Interviewer: We start from a 94-residue minibinder: SEEPAADAGLSPRERRRRLLLRVAAEDFEGWVSENVRDRRDEGLTGRAAFRAMIRDIRAELAQNARKYARTPEELRDLSAFYDRKLAEYIRENQ

Its target is a GIY-YIG domain-containing protein from Gammaproteobacteria: MTDSKVSANWYVYLVRTPSNALYCGITTDVDRRFQQHCSGKGAKALKGKSPLSLVWSDVAGMNRSDASKIEHRLKRIPKAQKESLVTGDLSLDLLLKTQ

Predicted structure:
């Protein structure tokens, strides 16, 4: 068997609620975490707020410490900048370089 | 204390096991951090809440081990790894 690269990236992601709010989180498995949110078994802030939409995600490093720093920065930026990540008008890389 | 990883002289099968366990370490951090955050935000505190969280994490990690293991040996190795990591976490946070 050829060696396969086994890597667990950390991801940062945004979930949109029906009230148009954006929730920011980090995880090693975006689809699994999103389904937890949808099933009501995830974050308190998202419970009872179906339907939810996973509107953006990106790689946030290869360990929790790096991902946590990115999550912290994203939680501090204005919603308009988060919306620019969602539309693709701003990339995570560019955002991190301009700080 | 943490020892450096050493791959020199390992068979392809042992190199896979070491890579799998490195990935499992990050998955463990993800599962714990997610569960801690969720329960903290709900105001779930105290010994009973902690024990319930640990029970749920253990079940989830067991499912994750079955997802990634390709052999019975890998399943035993992943299960033992998660058991050890969880015991460490409990000792540090109880």
């Amino acid at each position: 068997m050829t060696d396969s690269k086994v890597s667990a990236n950390w991801y940062v992601y945004l979930v949109r609620t029906p009230s148009n709010a954006l929730y920011c989180g980090i995880t090693t498995d975006v689809d699994r975490r999103f389904q937890q949110h949808c099933s009501g078994k995830g974050a308190k802030a998202l419970k009872g707020k179906s339907p939810l939409s996973l509107v953006w995600s990106d790689v946030a490093g290869m360990n929790r410490s790096d991902a946590s720093k990115i999550e912290h920065r994203l939680k501090r930026i204005p919603k308009a900048q988060k919306e620019s990540l969602v539309t693709g008008d701003l990339s995570l890389d560019l955002l991190l370089k301009t700080q | 204390s943490e020892e450096p990883a050493a791959d020199a002289g390992l068979s392809p099968r042992e190199r896979r096991r070491r890579l799998l366990l490195r990935v499992a370490a990050e998955d463990f951090e993800g599962w714990v951090s997610e569960n801690v955050r969720d329960r903290r935000d709900e105001g779930l505190t105290g010994r009973a809440a902690f024990r319930a969280m640990i029970r749920d994490i253990r079940a989830e990690l067991a499912q994750n081990a079955r997802k990634y293991a390709r052999t019975p040996e890998e399943l035993r190795d992943l299960s033992a790894f998660y058991d050890r990591k969880l015991a460490e976490y409990i000792r540090e946070n109880q």

How does the binder sit?

Designer: Every structure here, and every gain, loss or tie, is computed rather than measured. The binder's first helix lays acidic side chains against basic ones: E29, E34, D38 and E42 pair with target R64, R32, R33 and K47, respectively. Binder V23 and E26 rest against target A8. Each trial makes swaps in the reference, meaning the best binder so far.

Interviewer: Should R16→W with E34→R and K67→A count as a gain-of-binding variant?

Designer: No, predicted binding falls sharply, and no reliable pose emerges. E34 paired with target R32, and K67 with target D29. Arginine at 34 plausibly repels its former partner, but the swaps aren't separated.

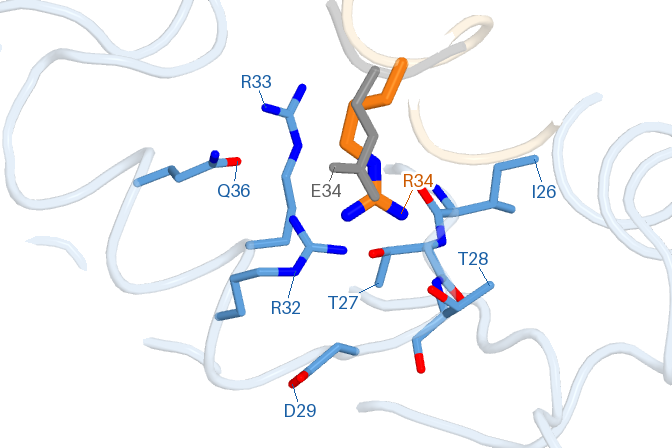
E34→R overlaid on the earlier pose near target T27, R32 and R33, with the old side chain gray, the new orange and target residues blue. The close-ups each come from a single predicted structure, whose polar contacts are dashed; only those that persist from model to model count as bonds in the text.

Interviewer: Tighter or looser after E29→K and D38→F?

Designer: Much looser in the prediction, with no dependable placement. Both swaps remove acids that paired with target arginines, R64 and R33, so lost charge complementarity is a likely cause.

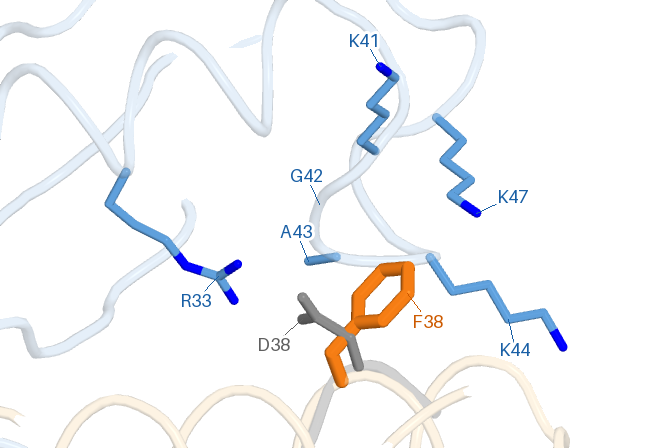
D38→F overlaid on the earlier pose near target R33 and G42.

Interviewer: Would L20→A, V23→D and D27→T bind better or worse than the reference?

Designer: Worse, as modelled. Position 23 loses its packing against target V6, S7 and A8, and position 27 its hydrogen bond to target T28. Position 20 has no lasting contact either way. New contacts elsewhere apparently don't compensate.

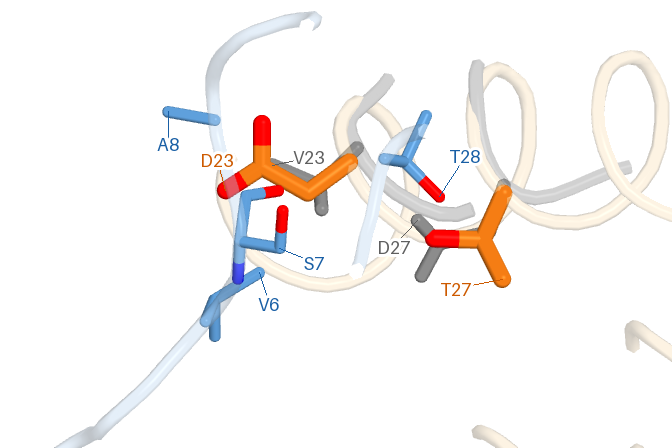
V23→D and D27→T beside target V6, S7, A8 and T28.

Interviewer: Should I prioritize R15→N with D38→M?

Designer: No, expected binding drops steeply, leaving the pose uncertain. R15 had no regular partner, so I suspect the methionine, which cannot replace D38's salt bridge to target R33.

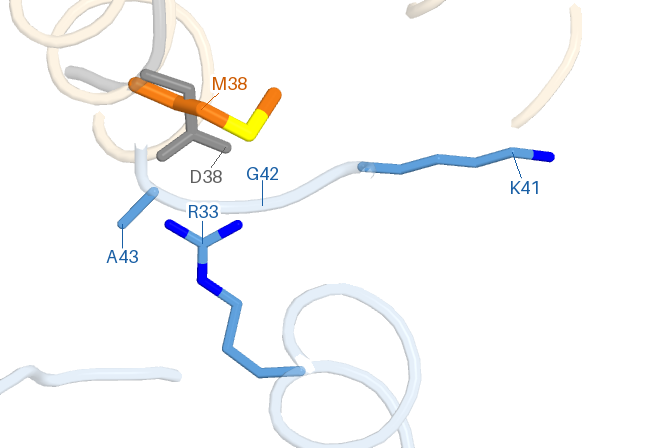
D38→M overlaid on the earlier pose near target R33 and G42.

Interviewer: Is binding lost with D27→P and V36→E?

Designer: Yes, predicted binding declines greatly, without a trustworthy complex. D27 hydrogen-bonded to target T28, while V36 made no consistent contact. Proline cannot make that bond and may also distort the helix.

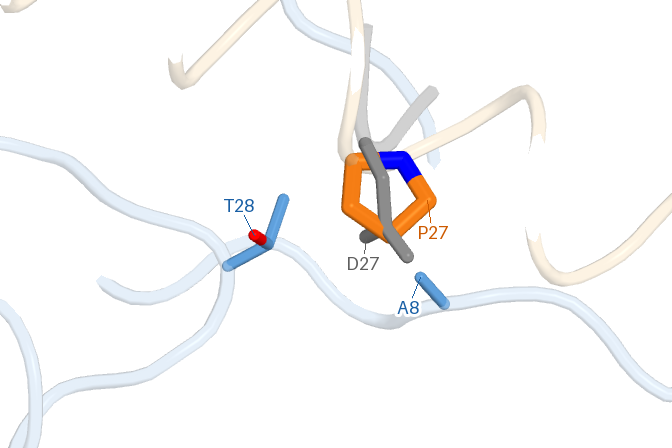
D27→P beside target A8 and T28.

Interviewer: What's the likely effect of G30→D and E42→F?

Designer: Likely no real change. G30 only grazed the target, whereas aspartate hydrogen-bonds to target T27 and T28 and pairs with its R32. Phenylalanine packs against target K44 and K47 but gives up a salt bridge, and binder E29 and R37 lose theirs too. Gains and losses may cancel, and neither swap is kept.

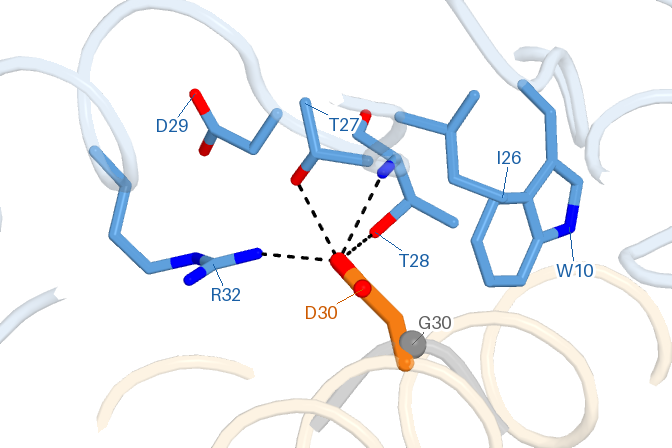
G30→D beside target W10, T27, T28 and R32.

Interviewer: Do R15→Y, W31→Q and D38→H gain binding?

Designer: No, the computed loss is large, and the binder finds no convincing position. W31 lay against target R32, and D38 paired with target R33. Disturbing both neighboring arginine contacts could explain it.

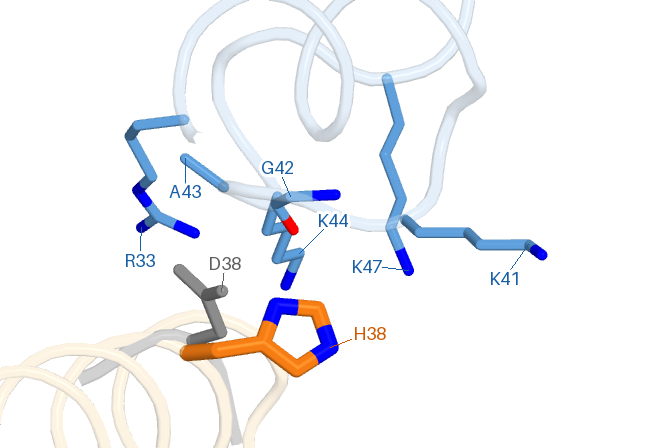
D38→H overlaid on the earlier pose near target R33 and G42.

Interviewer: Tighter or looser after R70→V alone?

Designer: Far looser, by prediction, with no reliable pose. R70 sits in a binder loop without a persistent target contact, so the contacts don't explain this.

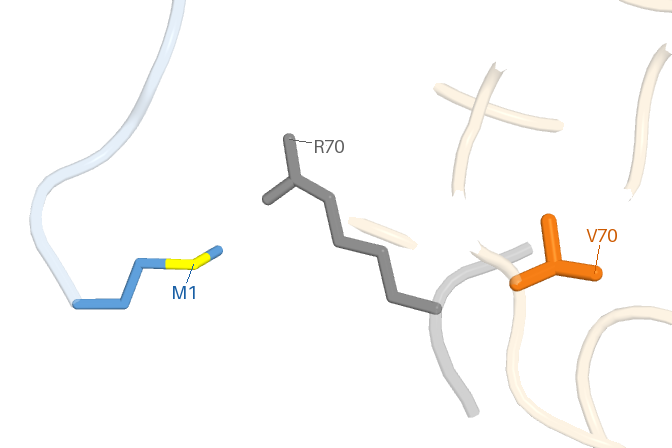
R70→V overlaid on the earlier pose near target M1.

Interviewer: Would E26→V bind better or worse?

Designer: Better, as modelled, and it becomes the reference. Glutamate touched target A8 and N63 and hydrogen-bonded to its W10. Valine nestles against target A8 and T28. A compact nonpolar group seems to suit this spot, even though binder E29 loses its salt bridge to target R64.

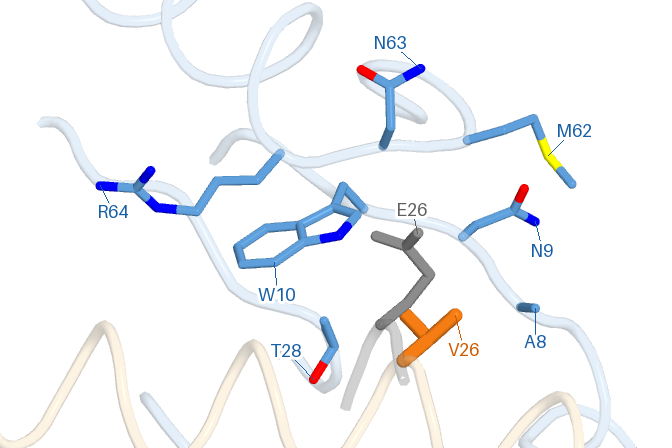
E26→V beside target A8, W10, T28 and N63.

Interviewer: Should I prioritize W31→Y, S33→W and E42→D?

Designer: Yes, predicted binding rises, and all three carry forward. Serine hydrogen-bonded to target R64, whereas tryptophan spreads across target W10, I26 and R64. Y31 still leans on target R32, and D42 keeps the bridge to target K47 while leaving its K44. The broader packing at 33 is a plausible cause, though it isn't isolated.

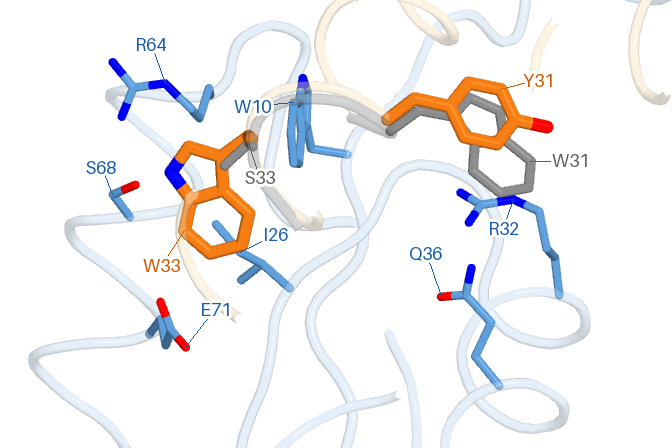
S33→W and W31→Y beside target W10, I26, R32 and R64.

Interviewer: Is binding lost with R16→L, E34→D and R70→L?

Designer: Yes, it is predicted to fall heavily, and the pose is unresolved. In the reference, R16 brushes target T2, R70 hydrogen-bonds to it, and E34 engages target T27, R32 and R33. This trial alone can't apportion the loss.

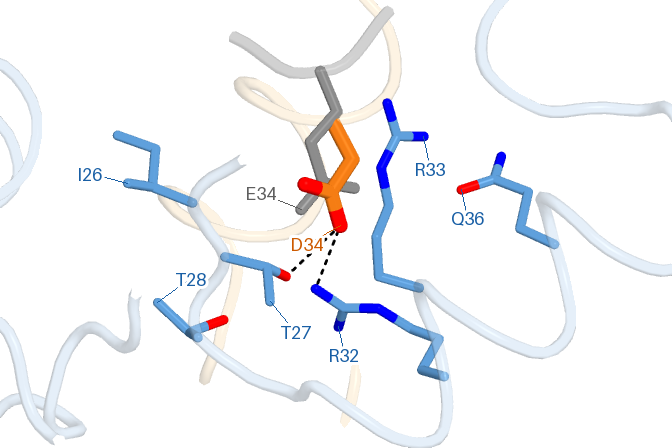
E34→D beside target T27, R32 and R33.

Interviewer: What's the likely effect of W33→Y and D42→E?

Designer: A predicted gain in binding, making this the reference. Tyrosine keeps the packing against target W10, I26 and R64 and adds a hydrogen bond to target E71. The restored, longer E42 reaches target K44 again while still pairing with its K47. Either swap could contribute.

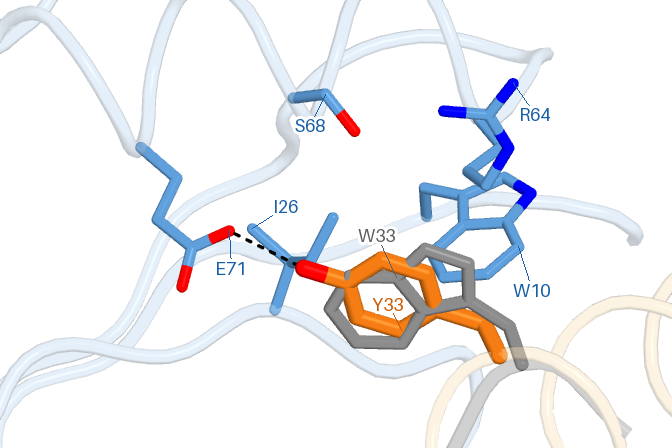
W33→Y beside target W10, I26, R64 and E71.

Interviewer: Is D27→N with Y33→E and E34→D a gain-of-binding variant?

Designer: No, it is computed as neutral, so the reference stays. N27 keeps the hydrogen bond to target T28 but loses a salt bridge to target K5. E33 trades contacts with target I26 and E71 for a bridge to its R64. D34 pairs with both target R32 and R33, perhaps offsetting the losses.

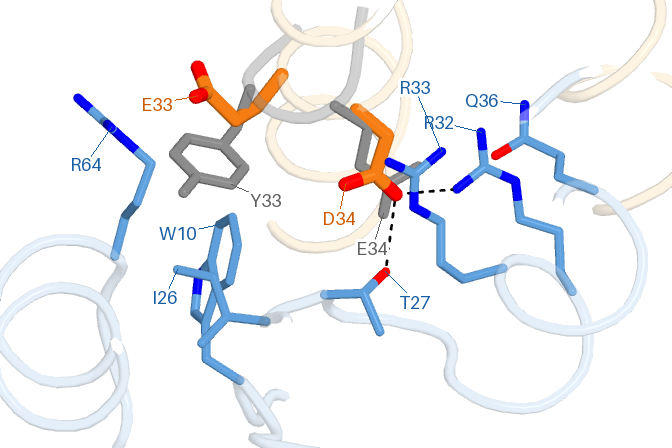
E34→D and Y33→E beside target W10, R32, R33 and R64.

Interviewer: Tighter or looser after E34→W?

Designer: Much looser in the model. Tryptophan touches target T27 and R33 but forfeits the hydrogen bond to T27 and the salt bridge to target R32. Binder Y33 also loses its bond to target E71. As a lone swap, this suggests that bulk cannot replace the acid here.

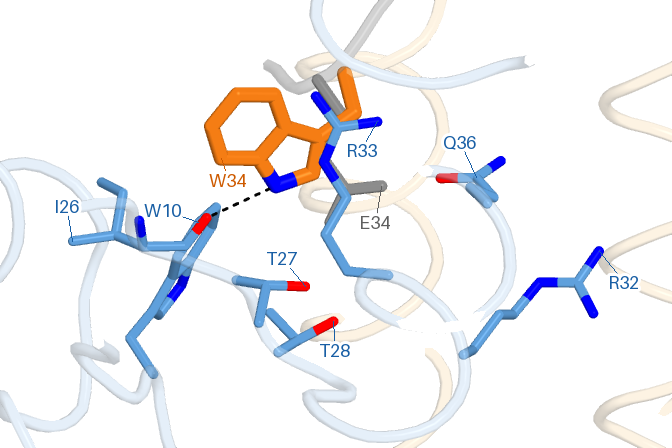
E34→W beside target T27, R32 and R33.

Interviewer: Would V23→I, E29→D and E34→D bind better or worse?

Designer: Neither; predicted binding is about the same, and nothing carries forward. Isoleucine extends the contact from target K5 through A8, position 29 remains marginal, and D34 again bridges target R32 and R33. Aspartate therefore seems tolerated at 34, which points to R16→L or R70→L in the earlier loss.

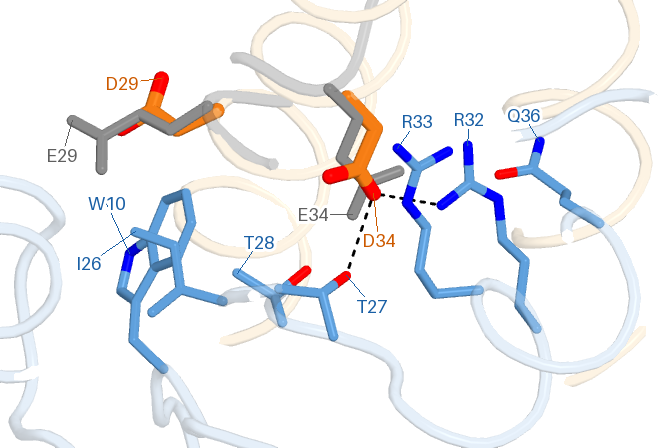
E34→D and E29→D beside target W10, T27, R32 and R33.

Interviewer: Should I prioritize R37→Q?

Designer: No particular reason; expected binding is essentially unchanged, and the reference stands. Arginine pairs with target E71 but sits near the target's positive K75. Glutamine only skims both, so an attraction and a repulsion probably disappear together.

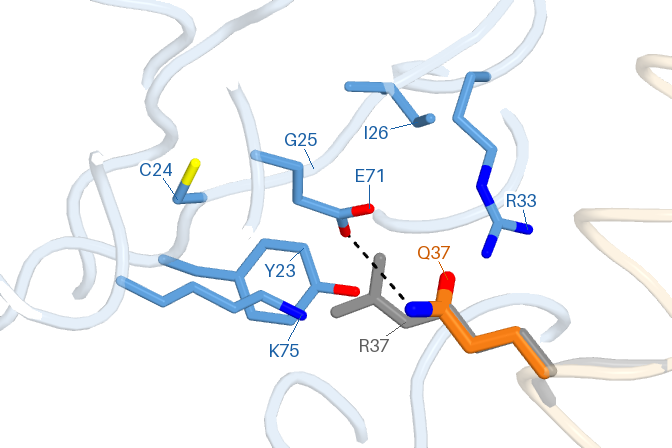
R37→Q beside target Y23, R33, E71 and K75.

Interviewer: Which design ranks highest overall?

Designer: The one carrying E26→V, W31→Y and S33→Y: SEEPAADAGLSPRERRRRLLLRVAAVDFEGYVYENVRDRRDEGLTGRAAFRAMIRDIRAELAQNARKYARTPEELRDLSAFYDRKLAEYIRENQ

It is predicted to bind far better than the start, with a confidently modelled interface.

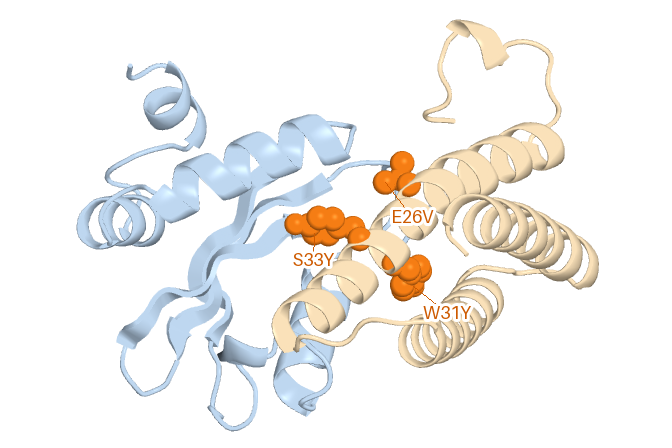
The whole final complex, with the target pale blue, the binder pale orange and side chains that differ from the start as orange spheres.

Interviewer: So what does this target want from a binder?

Designer: The predictions favor a helix that offers acids to the target's basic surface. The clearest case is binder position 34, where glutamate or aspartate meets target T27, R32 and R33. D38 also looks worth keeping against target R33, though it was only replaced alongside other swaps. D27 and E42 add polar contacts with target T28 and K47.

For packing, they favor a small nonpolar residue at binder 26, beside target A8 and T28. The best design also has aromatics at 31 and 33, with Y33 both covering target W10 and I26 and hydrogen-bonding to its E71. Binder 37 accepts glutamine as readily as arginine.

They argue against bulky or positive residues at 34 and, less directly, against aspartate at 23, proline at 27 and lysine at 29. Replacing binder R70 is also best avoided, although its contacts give little warning of the predicted cost.